# A nanobody interface on a ketosteroid isomerase homolog

An arginine, the second of two in succession on a β-strand, marks one side of a site on a ketosteroid isomerase homolog from Pseudomonadota. From there the chain runs through valine, lysine, leucine and tyrosine, with the N-terminal helix lying nearby.

Target sequence: MNIEIIHLTSQWDKSVANCDSGSLAKDYIENVEVFDIGTQLVGCEKYKALWNSCFPYFGKSPKVSRRKVKLYAGNDLAFMHFYSKVSGSKIANPDEQPWCRTTVCFQKLSGEWFVVHEHVSMPIDFEKGVPALIMGEP

Starting nanobody (VHH) sequence: QVQLVESGGGLVQAGGSLRLSCAASRSTISDYTLGWYRQAPGKQRELVADITVLGDTYYADSVKGRFTIARDNAKNTAYLQMNSLKPEDTAVYYCNAESLTAVEPDLWGQGTQVTVSS

The two are predicted to dock like this:
Amino acid sequence: MNIEIIHLTSQWDKSVANCDSGSLAKDYIENVEVFDIGTQLVGCEKYKALWNSCFPYFGKSPKVSRRKVKLYAGNDLAFMHFYSKVSGSKIANPDEQPWCRTTVCFQKLSGEWFVVHEHVSMPIDFEKGVPALIMGEP
Amino acid sequence: QVQLVESGGGLVQAGGSLRLSCAASRSTISDYTLGWYRQAPGKQRELVADITVLGDTYYADSVKGRFTIARDNAKNTAYLQMNSLKPEDTAVYYCNAESLTAVEPDLWGQGTQVTVSS
């Protein structure tokens, strides 16, 4: 159970490292809903387009880092949450990148696990109206 | 019952190296975040390094660049390579396996002493 979702996540990371948006979306349902840091979208085509627009900013072999990983799985529903960030050859100081908070929701359909929802956020400093960046070890 | 057993501790001169091992029995470690904690006399236990199920590593600032954590899921073992040891690294080192879910308890080893003489 957990090993299937961990494997799916590992394959997703390889797709990011290869800058391959098609492979990256292979385990997402067609009408997946994504709440991203700067936008929201519905559908695999928009999800792939979002990633294609991001890859140039990371450079070569983007790497996904995750901290405080928790996974809760039933028979046909699961969710995983963690702190995450993506770095690459264009990121001069990866240790100085802020963390995002990410939740990924999965559903088992016809014996296979799919991502049905993904939520990525940063906290907000309400007084200043800007992100309250998560730095260091979360 | 799963148990973690540390080995590789001992006495070493400053500037030396040690490699700690943590072997798990009767279960696999593939579903755990593996970590090393240390506790010096009179101090609180602190996280030294860990490595997630996805291979992400963390190092405390005090050991960054000197220590390297690794996991070998096939051998059911975690490693901590400790280089350029300092007297302040003297502590009991504990292996920890953190469960993926908050409803299951973490696993702890009994600890191994590392002593670094000046």

Residues are numbered sequentially along each chain. All structures and binding outcomes described here came from computation, and none was measured.

In the starting model, the binder's CDR2 formed a salt bridge from Asp50 to target Arg67, while binder Leu54, Asp56 and Tyr58 packed around the arginine pair. CDR3 lay along target Val69 to Tyr72, with a main-chain hydrogen bond joining binder Leu100 to target Leu71. A script chose the edits and applied them to the best design so far.

## CDR3 and the arginine pair

The CDR3 edit T101D left predicted binding essentially unchanged. Binder Thr101 had rested against target Tyr72, whereas the aspartate only grazed target Leu71. Binder Leu100 gained contact with target Ile6, and binder Ala102 exchanged its backbone hydrogen bond to Tyr72 for packing. These shifts may have offset one another, and the edit was not kept.

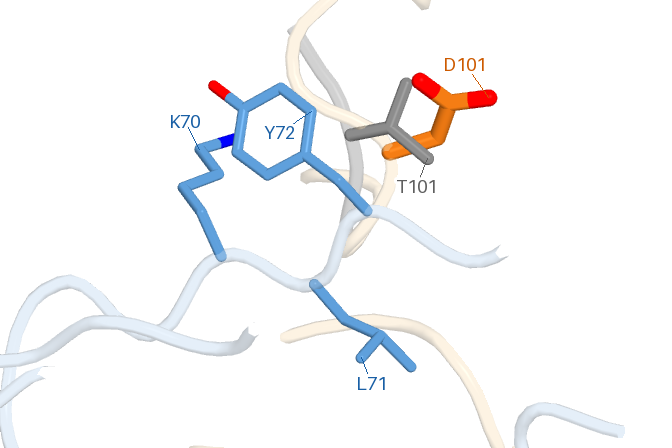
T101D beside target Lys70, Leu71 and Tyr72, with the old side chain in gray, the new one in orange and target residues in blue. Throughout, dashed lines are the polar contacts of just the one model drawn; the discussion ignores those that don't recur across predictions.

L100F+T101S was predicted to be deleterious and was discarded. The original CDR3 pair had covered target Val69, Leu71 and Tyr72, but the variant could not be placed reliably on the target. A bulkier ring at position 100 or the loss of a methyl group at 101 might have disturbed the fit, though the two effects could not be separated.

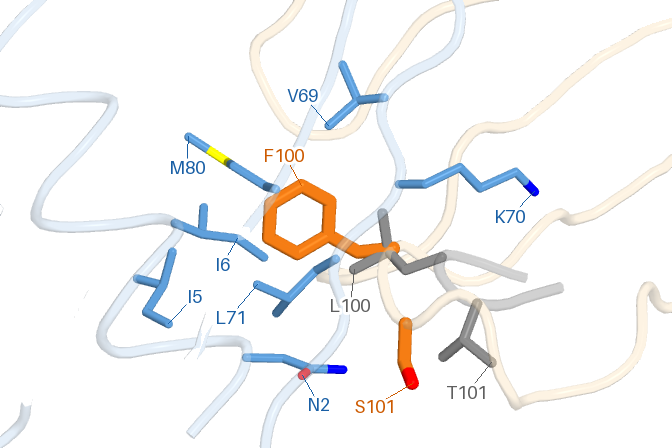
L100F+T101S near target Ile6, Val69, Lys70 and Leu71.

In CDR2, T52R reduced predicted binding. Binder Thr52 had lightly touched target Arg66 and Arg67, and its replacement left no dependable model of the complex. A long, positive side chain was plausibly crowded or repelled beside two arginines. The starting design was retained.

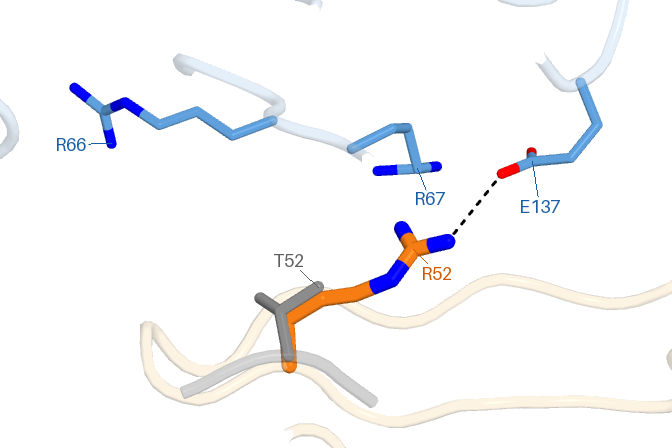
T52R with target Arg66, Arg67 and Glu137.

Predicted binding improved with T101N, which became the best design so far. Like the threonine before it, binder Asn101 lay against target Tyr72, while a salt bridge between framework Lys64 and target Asp95 disappeared. A neutral, planar amide may suit the aromatic ring better than threonine or the charged aspartate did, but the contacts alone did not explain the gain.

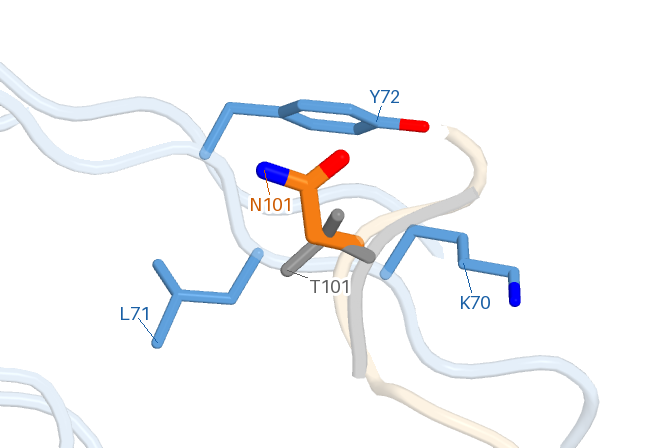
T101N alongside target Lys70, Leu71 and Tyr72.

## The surface between helix and strands

S30I+L100I, pairing edits in CDR1 and CDR3, reduced predicted binding and was not carried forward. Binder Ile30 packed against target Ile3, which the serine had only brushed, and binder Ile100 preserved the leucine's contacts. However, the binder lost the packing of Asp56 on target Arg66 and of Asn101 on target Tyr72, along with the backbone hydrogen bond from Ser99 to target Lys70. Those losses may have outweighed the added nonpolar contact.

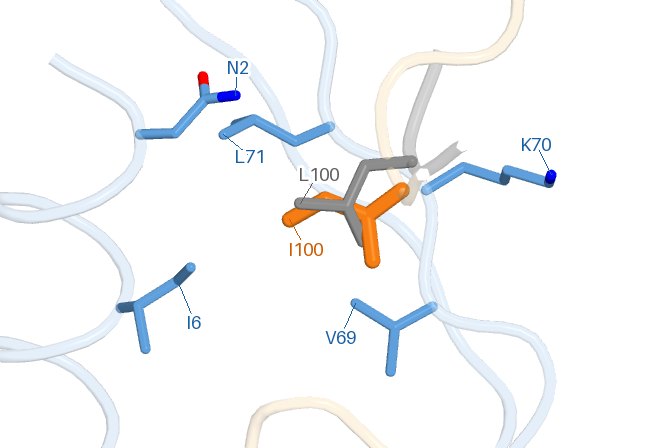
The L100I edit of the pair, among target Ile6, Val69, Lys70 and Leu71.

The CDR2 edit L54F was predicted to be beneficial. Binder Leu54 had touched target Thr9, Ser10 and Arg66. Phenylalanine gave up Ser10 but kept the other two and reached target Ile6, Val69 and Met80. The larger ring probably filled this hydrophobic patch more completely, and the best design so far became L54F+T101N.

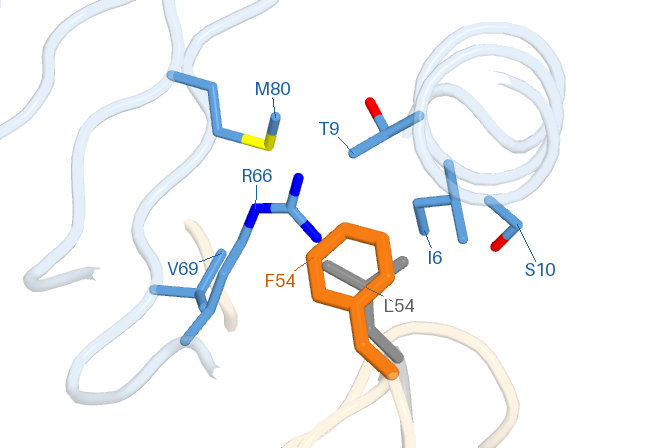
L54F among target Ile6, Thr9, Ser10, Arg66, Val69 and Met80.

Made alone on this background, L100I reduced predicted binding and was dropped. Binder Leu100 now lay against target Ile6, Val69 and Leu71, and isoleucine lost Val69 while keeping the main-chain bond. Binder Ser99 and Asn101 again lost their contacts with target Lys70 and Tyr72. New packing of binder Asp31 on target Ile3 and a salt bridge from binder Asp56 to target Lys63 did not compensate. Branching next to the backbone may have unsettled the loop.

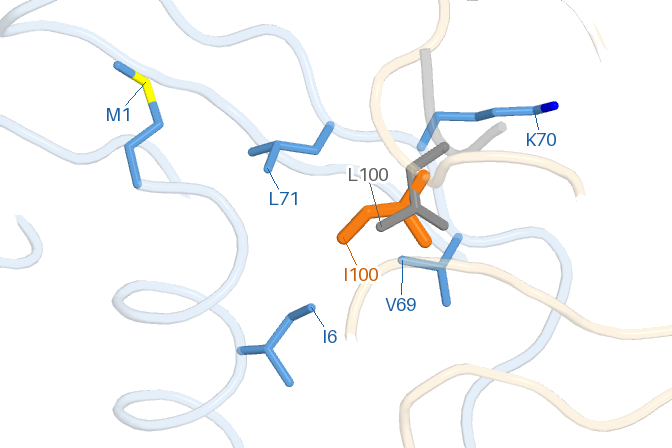
L100I with target Met1, Ile6, Val69, Lys70 and Leu71.

One position earlier in CDR3, S99P was predicted to be neutral. The backbone hydrogen bond to target Lys70 gave way to a glancing contact, while binder Asp56 gained a salt bridge to target Lys63. The hydrogen bond therefore seemed dispensable, or at least replaceable. Serine was retained.

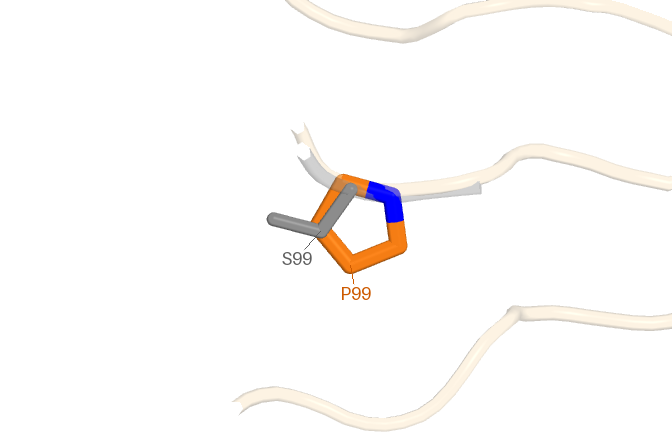
S99P, with no target residue close enough to be drawn.

F54K greatly reduced predicted binding. Binder Phe54 had contacted both the helix and the Val69 and Met80 patch of the target, whereas the lysine design had no reliable bound arrangement. Burying a charge among nonpolar residues, close to target Arg66, was probably costly, and phenylalanine stayed.

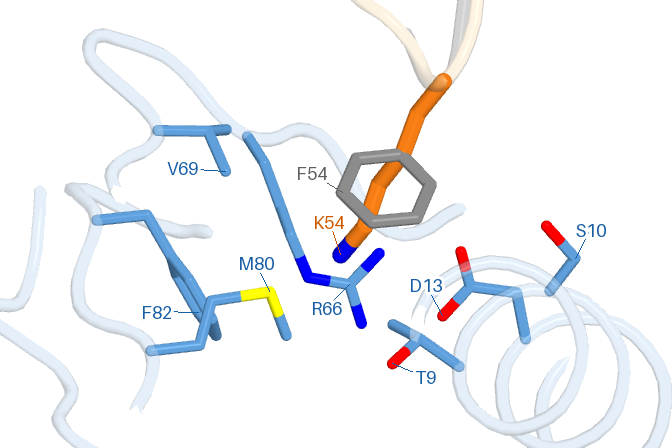
F54K laid onto the earlier design's pose, near target Thr9, Asp13, Arg66, Val69 and Met80.

## The charged flank and the strand edge

Y58L, in CDR2, was predicted to be strongly deleterious and was rejected. In the best design so far, binder Tyr58 lay against target Glu137. Leucine touched both that residue and target Arg67, so the contacts offered no clear explanation. The tyrosine's flat ring and polar tip may suit these charged neighbors better than an aliphatic branch.

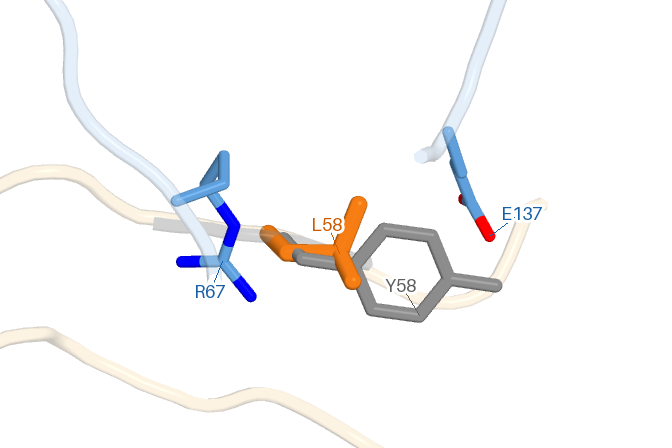
Y58L beside target Arg67 and Glu137.

Predicted binding was also sharply reduced by L100Y in CDR3. The tyrosine retained target Ile6, Val69 and Leu71, including the main-chain bond, and added target Met1, while binder Asn101 lost target Tyr72. That loss hardly accounted for so large an effect; the bulk or hydroxyl of tyrosine may have fitted this nonpolar surface poorly. Leucine was kept.

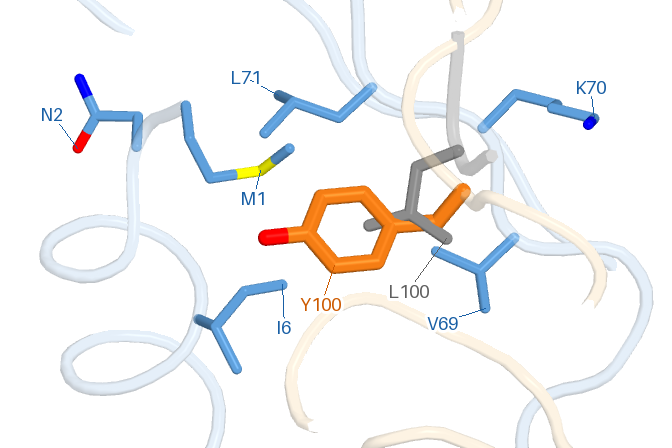
L100Y near target Met1, Ile6, Val69 and Leu71.

The CDR2 edit D50F markedly reduced predicted binding and was set aside. Phenylalanine could lie against target Arg67 but could not reproduce the aspartate's salt bridge. Binder Asp56 and Asn101 also lost their packing on target Arg66 and Tyr72, respectively. The arginine appeared to need a countercharge more than a nonpolar cover.

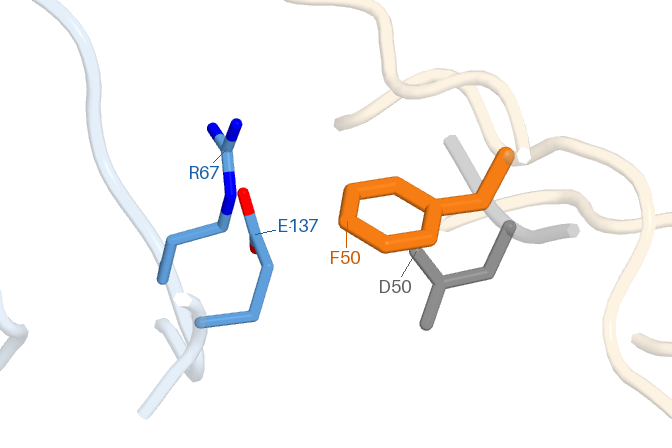
D50F with target Arg67 and Glu137.

With Y58S, predicted binding was greatly reduced. Serine replaced the ring's packing on target Glu137 with a hydrogen bond, and the backbone of binder Thr57 bonded to target Arg67. Yet binder Asp50 lost its salt bridge, and binder Ser99 and Asn101 lost their contacts with target Lys70 and Tyr72. The new polar bonds seemed a poor exchange, and the edit was discarded.

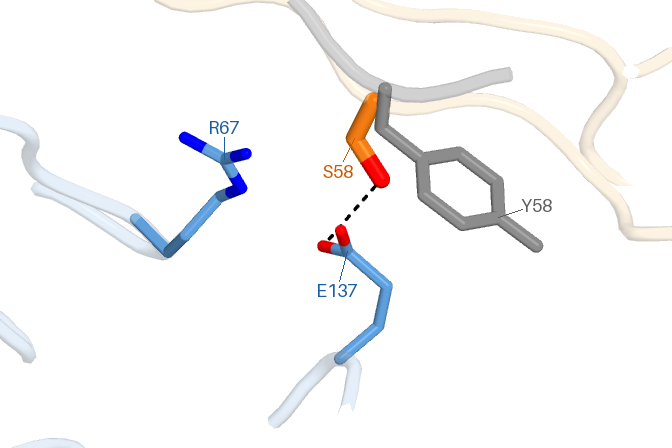
Y58S next to target Arg67 and Glu137.

## CDR2 from strand to helix

D56V was predicted to be highly deleterious. Binder Asp56 had packed along target Ser65 and Arg66, hydrogen-bonded to the Arg66 backbone and used its own backbone to bond to target Arg67. The valine design yielded no trustworthy complex and was rejected. Valine offers neither a side-chain hydrogen bond nor a negative charge, and either could matter against this basic strand.

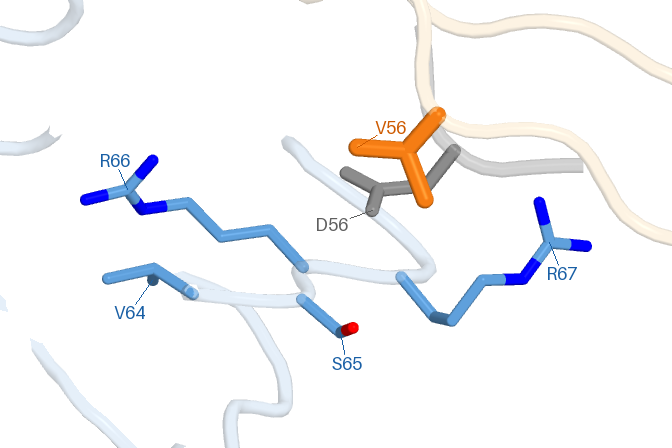
D56V along target Val64, Ser65, Arg66 and Arg67.

F54S likewise caused a large reduction in predicted binding and was not kept. The binder's position became uncertain, presumably because serine was too small and polar to replace the ring against target Ile6, Val69 and Met80. Taken with the leucine and lysine designs, this suggested a preference for hydrophobic bulk at position 54.

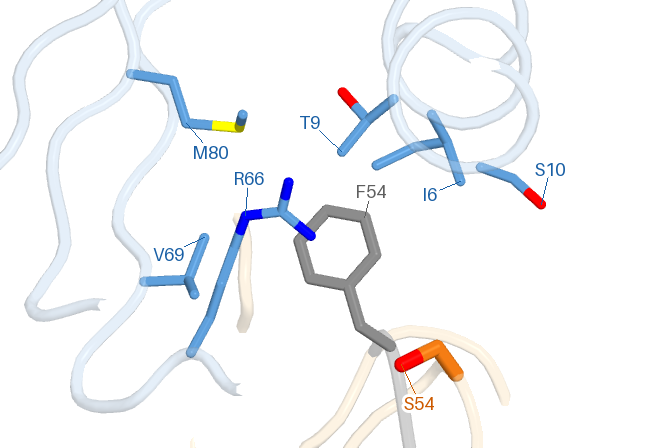
F54S among target Ile6, Thr9, Arg66, Val69 and Met80.

Y58G reduced predicted binding, so tyrosine remained. Glycine scarcely reached target Arg67 or Glu137. Binder Thr52 gained packing on Arg67, but binder Asp50 came close to the like-charged Glu137, and the contacts of binder Ser99 and Asn101 were again lost. The ring may help to organize this charged cluster, although it was unclear why glycine cost less than leucine or serine.

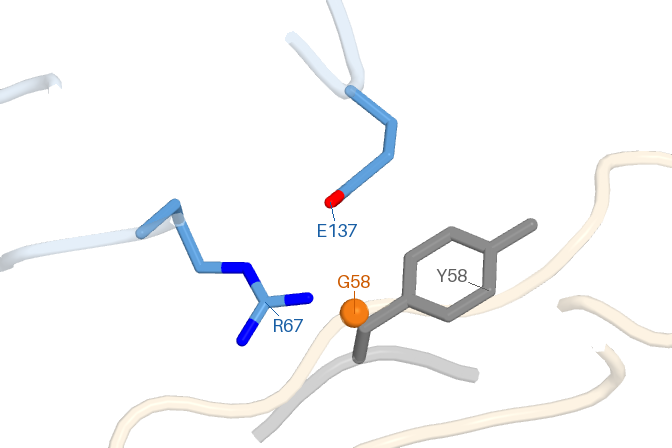
Y58G with target Arg67 and Glu137.

## CDR3, CDR1 and the helix

The CDR3 edit E98W was predicted to be strongly deleterious and was dropped. Binder Glu98 had formed a salt bridge with target Lys70. In the variant the nanobody adopted a different pose, with tryptophan against target Ile6, Thr9, Ser10 and Asp13 and hydrogen-bonded to the last. These helix contacts thus belonged to another, apparently poorer, arrangement.

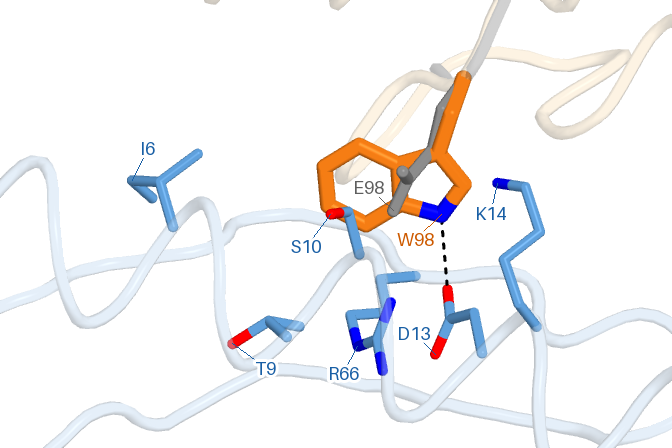
E98W with the old binder laid onto the new pose, near target Ile6, Thr9, Ser10 and Asp13.

S30A+A102P improved predicted binding, and both edits were kept. In CDR1, Ala30 only skimmed target Ile3 and Ile6, but neighboring Asp31 gained packing on Ile3. In CDR3, Pro102 retained the alanine's contact with target Lys70 and replaced its backbone hydrogen bond to target Tyr72 with packing, while binder Ser99 lost its bond to Lys70. Proline may have stiffened the loop, but neither edit was tested alone.

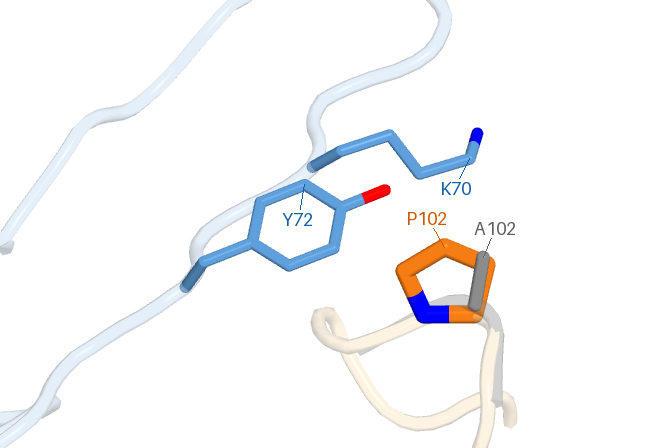
The A102P edit of the pair, beside target Lys70 and Tyr72.

## The interface as a whole

The best design overall was S30A+L54F+T101N+A102P. Its predicted binding was greatly improved over the start, and its interface was modelled with confidence.

Final sequence: QVQLVESGGGLVQAGGSLRLSCAASRSTIADYTLGWYRQAPGKQRELVADITVFGDTYYADSVKGRFTIARDNAKNTAYLQMNSLKPEDTAVYYCNAESLNPVEPDLWGQGTQVTVSS

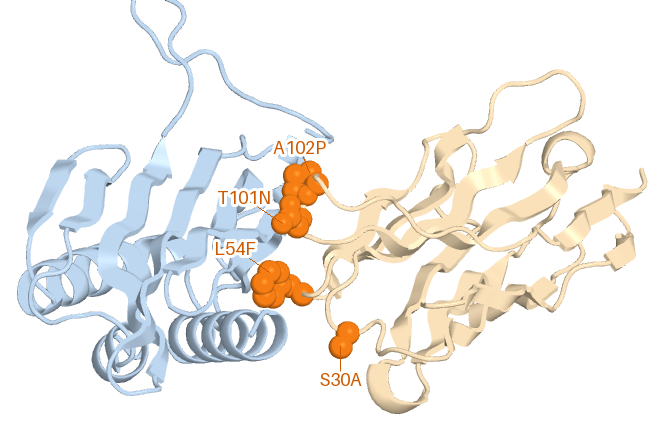
The whole final complex, with the target in pale blue, the binder in pale orange and side chains that differ from the start as orange spheres.

The predictions favored two hydrophobic anchors on the binder. Position 54 did best with phenylalanine, reaching target Ile6, Val69 and Met80. Position 100 did best with leucine, against target Ile6, Val69 and Leu71, with its backbone paired to Leu71. Along the basic strand, the predictions favored binder aspartates at 50 and 56, which in the final model formed salt bridges with target Arg67 and Lys63, respectively, together with binder Tyr58 against target Glu137. Asparagine at 101 suited target Tyr72, and proline at 102 was favored in combination with alanine at 30.

The predictions disfavored positive side chains at binder positions 52 and 54, serine at 54, isoleucine or tyrosine at 100, smaller replacements for Tyr58, and hydrophobic replacements for the acids at 50, 56 and 98. Added contacts were not sufficient in themselves: the modelled site preferred well-fitted nonpolar groups between helix and strands, with the surrounding charge pairing preserved.